# Redesigning a helical minibinder against ZapB

The target was the cell division protein ZapB from a Saprospirales bacterium, possibly just one domain of it.

Target sequence: MASTNDVLEQIQQRVKALIDQRDALREENESLKVELEDLRKFKSNTETGSNPSEKWNGDTAERLESMKRALKQLDQYTKELDECIQWIEEN

Starting binder, 68 residues: SLIELLRRVYEAVQQLDPTAAPEVQDRIQRIIRAIEQGASPRTIRRLIRRLIRRVRRTKRRARRALNA

A model of the two together, with the target as the first chain:
């Protein structure tokens, strides 16, 4: 059972835990940001270079199946993003 | 986790429509920056909704191309 002094101590420990959580998220964020920045530089150069055929040898059927798979994945991922929004709304 | 989910979204958009990938990447970076800066849950939610809206536009465009 917490007394008044215990409640103040719990608040201070809660603040420290939130700071640690923020720092952990920053570390994960920094790693992803580096990966995304490398992708931005790489993809920007590739897109300005024009790509008339990425895998024209692979055939159109394989490209179409890849697109269908990506569509199914995105349907699932956007559903998961919607669920993340609901968690945030719950406070 | 949200960051891993965002990475999977980017990868799938690249497979579906590489020309849409830069805009999706920009939206994802805005979400990550907002989390890093301690933005409010309402702000993070709004940014995620904007990403979803962009991805849905990309999906709709790809489906039309597949039907043509």
């Amino acid at each position: 059972m917490a007394s008044t002094n215990d409640v103040l101590e719990q608040i201070q420990q809660r603040v420290k835990a939130l700071i640690d959580q923020r720092d952990a998220l920053r570390e994960e964020n920094e790693s992803l940001k580096v990966e995304l920045e490398d992708l931005r530089k790489f993809k920007s150069n590739t897109e300005t270079g024009s790509n008339p055929s990425e895998k024209w040898n692979g055939d159109t059927a394989e490209r179409l199946e890849s697109m269908k798979r990506a569509l199914k994945q995105l349907d699932q991922y956007t559903k998961e993003l919607d669920e993340c929004i609901q968690w945030i709304e719950e406070n | 986790s949200l960051i891993e989910l965002l990475r999977r979204v980017y990868e799938a958009v690249q497979q579906l429509d590489p020309t849409a990938a830069p805009e999706v990447q920009d939206r994802i970076q805005r979400i990550i920056r907002a989390i890093e800066q301690g933005a409010s849950p309402r702000t993070i939610r709004r940014l995620i909704r904007r990403l979803i809206r962009r991805v849905r536009r990309t999906k709709r465009r790809a489906r039309r191309a597949l039907n043509a």

The site spanned two helical stretches of the target, L25 to K43 and R63 to E89, both mixing hydrophobic and charged side chains. The binder had three helices, and each step made changes to the working design, the best one found so far. All structures and outcomes were computed by prediction, and none was measured in an assay.

## Step 1: L2T, I52V, L66F

Together, L2T, I52V and L66F reduced predicted binding. Binder position 2 remained at the fringe of the interface, and the shorter V52 kept target L81 but lost D82. F66 added target K68 and L71 to its contacts with L64 and M67, while binder Q15 lost a backbone hydrogen bond to target R63. Extra packing in one place did not ensure a better interface.

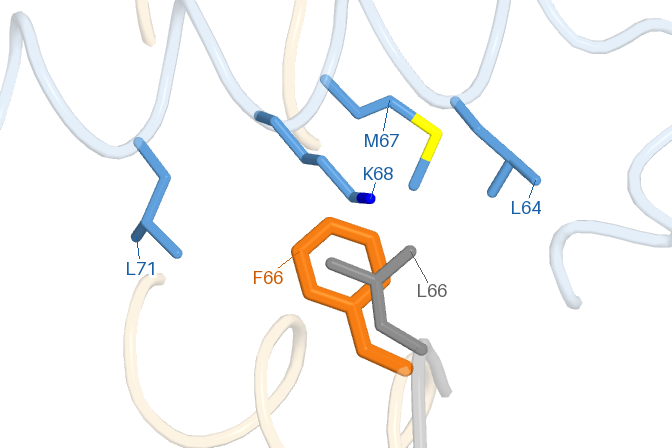
L66F is shown with the old side chain gray, the new one orange, and target L64, M67, K68 and L71 blue. The close-ups each come from a single predicted structure, whose polar contacts are dashed; the discussion ignores those that don't recur across predictions.

## Step 2: R8Y, P22Y, V55T

The variant with R8Y, P22Y and V55T ranked worse. Position 22 made no lasting contact. Y8 still lay against target Y77, but binder L5 and A12 lost that ring. T55 retained target L74 and T78, though its hydroxyl may have suited this partly hydrophobic patch less well.

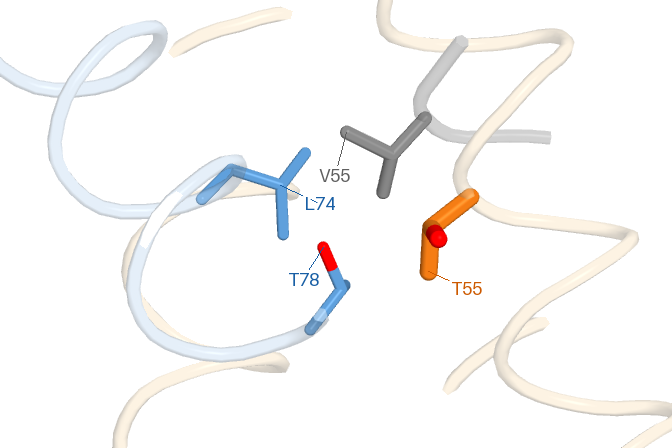
V55T is shown beside target L74 and T78.

## Step 3: Q29N, L51F, L66M

Predicted binding was far weaker with Q29N, L51F and L66M. Binder Q29 and L51 had only grazed the target, whereas L66 had rested on target L64 and M67. The variant could not be placed reliably, so its contacts offered no explanation.

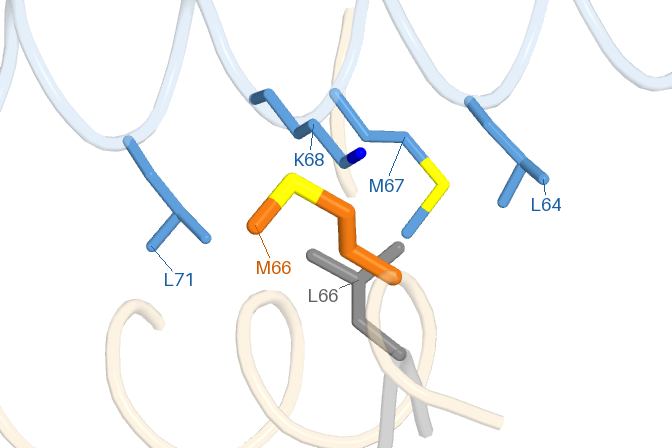
L66M is overlaid on the earlier design's pose, near target L64, M67, K68 and L71.

## Step 4: L5M, L16E, I48S

L5M, L16E and I48S were computed to be highly unfavorable, and no dependable complex emerged. Binder L5 had packed against target Y77, E80 and L81, L16 against M67, A70, L71 and L74, and I48 against L81 and I85. Placing a charge at 16 and a small polar group at 48 probably disrupted this hydrophobic packing.

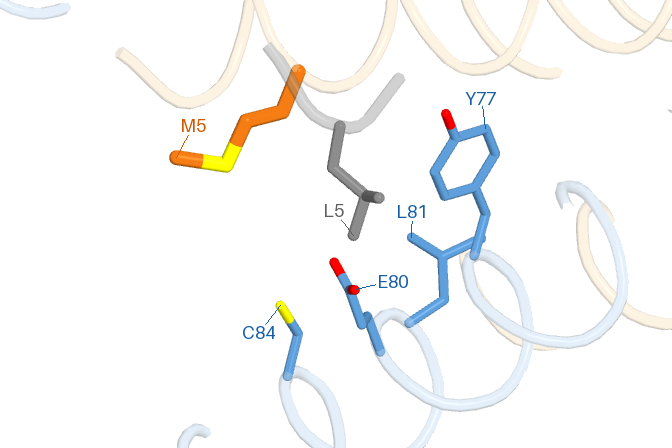
L5M is superimposed on the earlier pose, with target Y77, E80, L81 and C84.

## Step 5: A12T, L16W, K59M

With A12T, L16W and K59M, the design ranked far worse, and its placement was uncertain. Binder A12 had fitted against target L74 and Y77. K59 had lain along target L71 and L74, forming a salt bridge to D75 and a hydrogen bond to T78. Tryptophan may have been too bulky for the space L16 occupied, although it was not tested alone.

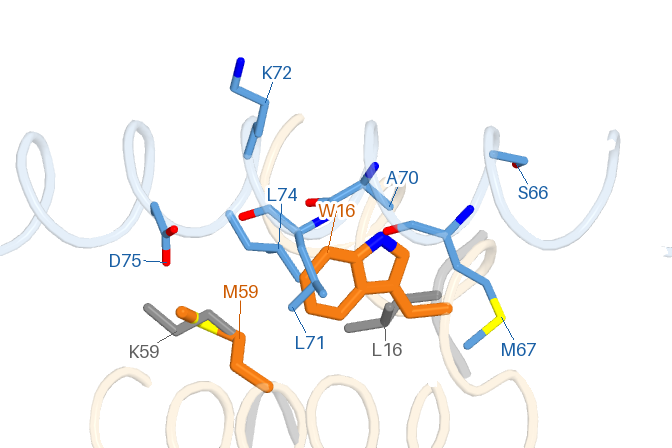
L16W and K59M are laid onto the earlier pose, near target M67, A70, L71, L74 and D75.

## Step 6: V9R, A12S, K59N

V9R, A12S and K59N greatly reduced predicted binding, leaving no trustworthy pose. The original residues had between them covered target L71, L74 and Y77. Charge at 9, polarity at 12 and a shorter chain at 59 plausibly matched that surface poorly.

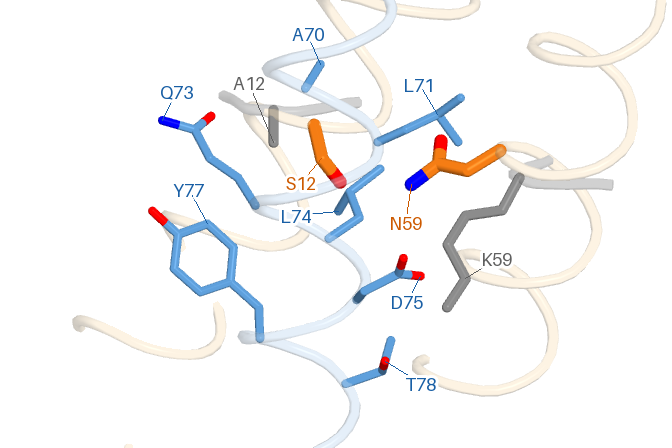
K59N and A12S are overlaid on the earlier pose, beside target L71, L74, D75, Y77 and T78.

## Step 7: Q15P, I32V, K59M

The combination of Q15P, I32V and K59M ranked far worse. P15 lost the hydrogen bonds to target R63 and S66, V32 lost target L32, and binder A12 lost target Y77. M59 left target L74, D75 and T78 for M67 and K68, keeping L71. Proline, which lacks a backbone amide hydrogen, may have distorted the first helix and shifted the binder.

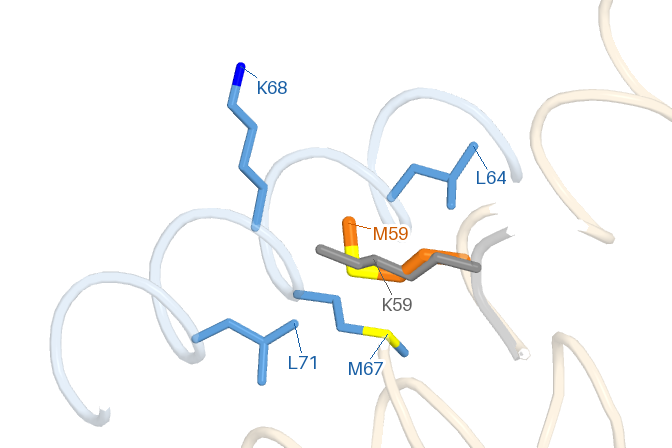
K59M is shown with the old binder laid onto the new pose, near target L64, M67, K68 and L71.

## Step 8: V9T, R50S, A65F

V9T, R50S and A65F improved predicted binding, and all three entered the working design. Binder V9 had packed against target Y77, whereas T9 only brushed L74, Y77 and L81. Position 50 stayed off the interface. F65 reached target M67, which alanine had not. Aromatic rings pack well against methionine, but the gain could not be assigned to one change.

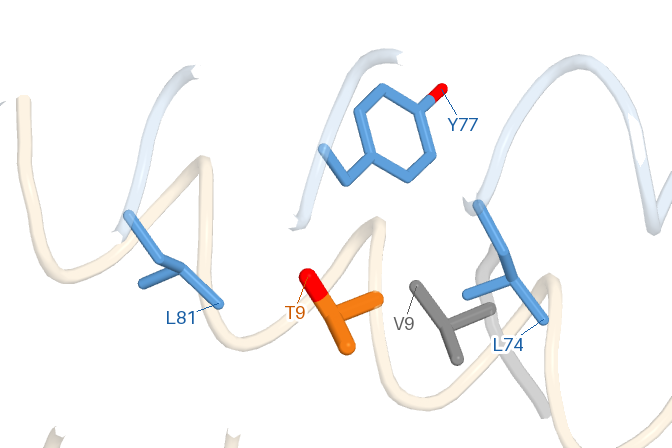
V9T is shown with target L74, Y77 and L81.

## Step 9: D17S, T19A, E36R

Predicted binding was essentially unchanged by D17S, T19A and E36R, which were not kept. Binder position 17 still grazed target R63, position 19 remained free, and R36 lost a glancing contact with target R26. These side chains apparently contributed little.

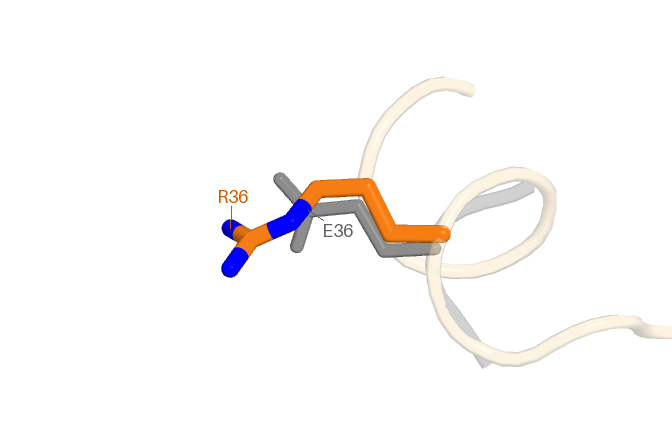
E36R is shown with the old binder laid onto the new pose and no target residue near enough to draw.

## Step 10: Q14K, Q29L, F65L

A variant carrying Q14K, Q29L and F65L ranked about the same and was set aside. K14 gained a salt bridge to target E35, and L29 packed more fully against target N29, but L65 lost target M67. The gains may have offset the loss, or none mattered much.

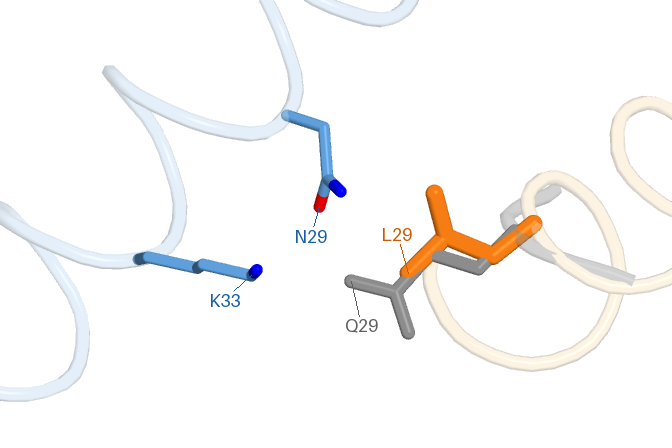
Q29L is shown beside target N29 and K33.

## Step 11: P22N, V55L, R63K

P22N, V55L and R63K weakened predicted binding. N22 came just within reach of target K43. L55 kept target L74 but lost T78, and K63 kept target L71 but lost the salt bridge to D75, perhaps because lysine has less reach than arginine. Binder L16 also lost target L74, and new contacts from binder I3, R7 and Y10 evidently did not compensate.

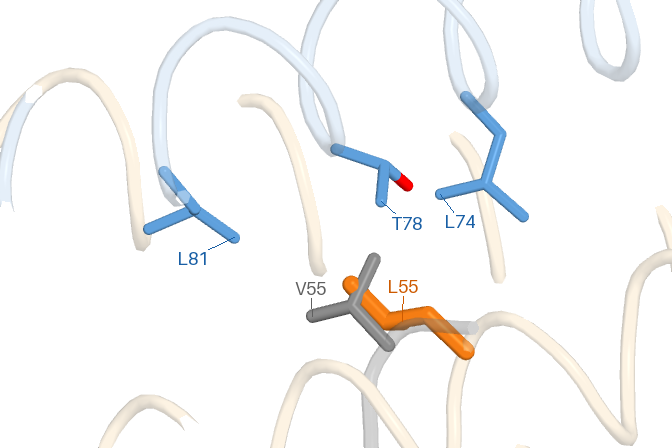
V55L is shown with target L74, T78 and L81.

## Step 12: D17E, A21V, L51V

D17E, A21V and L51V were computed to be unfavorable. Binder positions 17 and 51 lost faint contacts with target R63 and L81, respectively, and position 21 had no steady partner before or after. Binder L6 and T9 even gained packing, so the contacts did not readily explain the result.

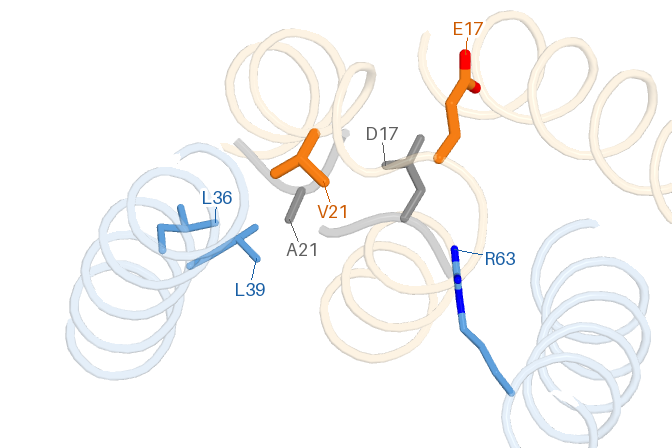
A21V and D17E are shown with target L36, L39 and R63.

## Step 13: L5A, Q15P, Q25L

Predicted binding was sharply reduced by L5A, Q15P and Q25L, and no reliable arrangement was found. Alanine removed most of a side chain that had covered target Y77, E80 and L81. Binder Q15 had hydrogen-bonded to target R63 and S66, and Q25 had rested on target L36. Lost packing and a proline within a helix were both plausible causes.

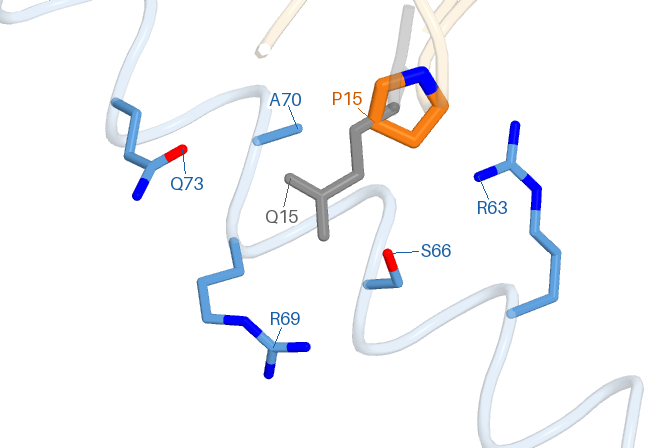
Q15P is superimposed on the earlier pose, near target R63, S66, R69, A70 and Q73.

## Step 14: R45A, L47D, K59M

With R45A, L47D and K59M, the variant ranked better and became the working design. A45 kept target E89 but lost I85 and I88, while position 47 remained outside the interface. M59 gave up the salt bridge to target D75 and the hydrogen bond to T78, packing against L71, L74 and D75.

Methionine may suit those leucines, although the change was not isolated. Its presence here suggested that the poor rankings in steps 5 and 7 owed more to the accompanying changes.

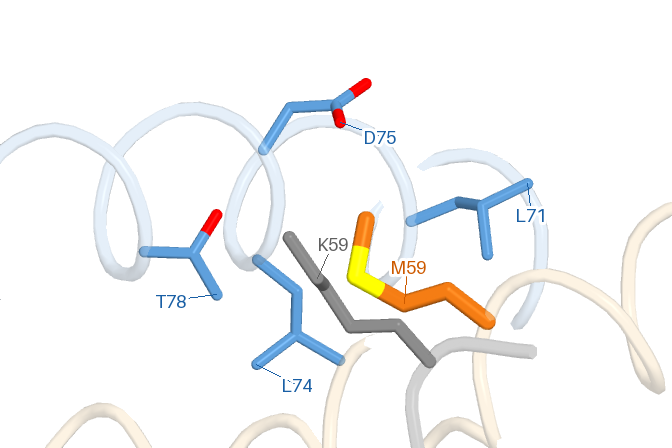
K59M is shown with target L71, L74, D75 and T78.

## Step 15: Y10H, A12L, R49D

Y10H, A12L and R49D gave weaker predicted binding. H10 lost target L36. The larger L12 added target A70 and Q73, but binder V55 and R56 lost packing on target L74 and T78, respectively. D49 lost target I85 and the salt bridge to E89, and sat near target D82, where like charges probably repelled.

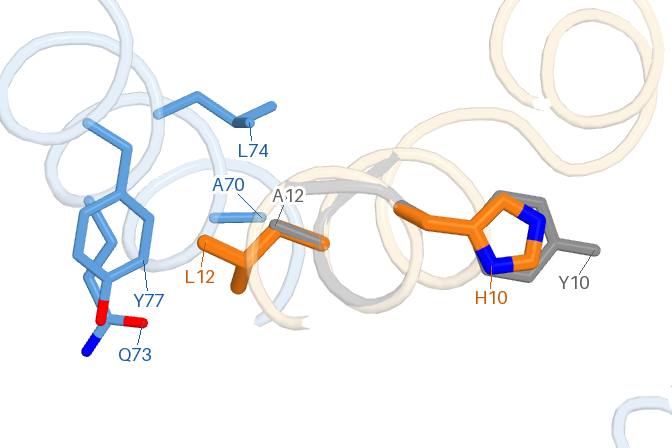
A12L and Y10H are shown with the old binder laid onto the new pose, beside target A70, Q73, L74 and Y77.

## Step 16: E4L, I52V, R56M

E4L, I52V and R56M left predicted binding about unchanged and were not retained. L4 lost a light contact with target E28. V52 and M56 kept target L81 and T78, respectively, but both lost D82, including the salt bridge from position 56. Contacts with that aspartate thus seemed dispensable here.

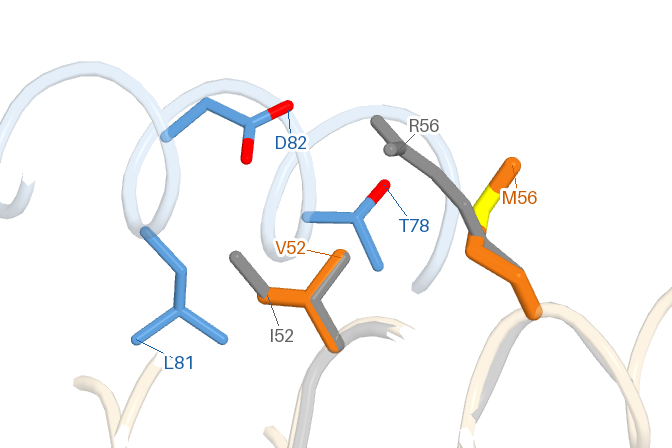
I52V and R56M are shown with the old binder laid onto the new pose, near target T78, L81 and D82.

## Step 17: R7K, R8F, I48F

The design ranked worse with R7K, R8F and I48F. K7 preserved the salt bridge to target E35 but lost L32. F8 stayed on target Y77, and F48 added target I88 to L81 and I85. Contacts were also gained elsewhere, leaving the cause unclear.

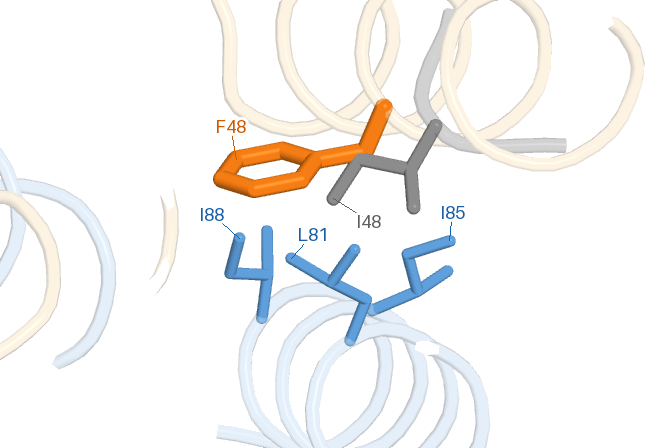
I48F is shown with target L81, I85 and I88.

## The resulting design

The best design came from step 14. It carried V9T, R45A, L47D, R50S, K59M and A65F, ranked far better than the start, and had a confidently predicted interface.

Final sequence: SLIELLRRTYEAVQQLDPTAAPEVQDRIQRIIRAIEQGASPRTIARDIRSLIRRVRRTMRRARRFLNA

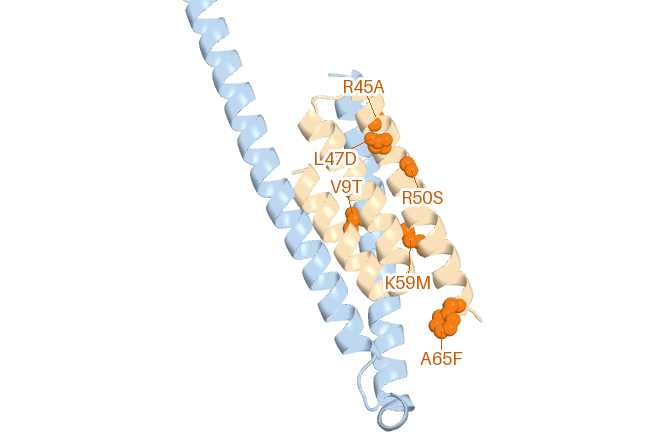
The final complex is shown with the target pale blue, the binder pale orange, and side chains that differ from the start as orange spheres.

## What the predictions favor

Because changes came in groups, the preferences at single positions are inferences. The predictions favored hydrophobic coverage of the target from L64 to I85. On the binder's first helix, this meant leucines at 5 and 16 and a small alanine at 12. On the third, it meant aliphatic residues at 48 and 52, valine at 55, methionine or lysine at 59, and leucine at 66, with F65 an optional partner for target M67. Binder I3, I32 and I35 covered the other stretch, around target L25 to L32.

Around this core, the favored design paired binder R7, R49 and R63 with target E35, E89 and D75, respectively, and hydrogen-bonded binder Q15 to target S66. Salt bridges from binder positions 56 and 59 appeared replaceable.

On the binder, the predictions argued against proline at 15, charge or great bulk at 16, arginine at 9, an acid at 49, aromatic rings at 8 or 48, and replacing L5, A12, L51, V55 or L66. They favored side chains matched in size and polarity to the target surface over those that simply touched more of it.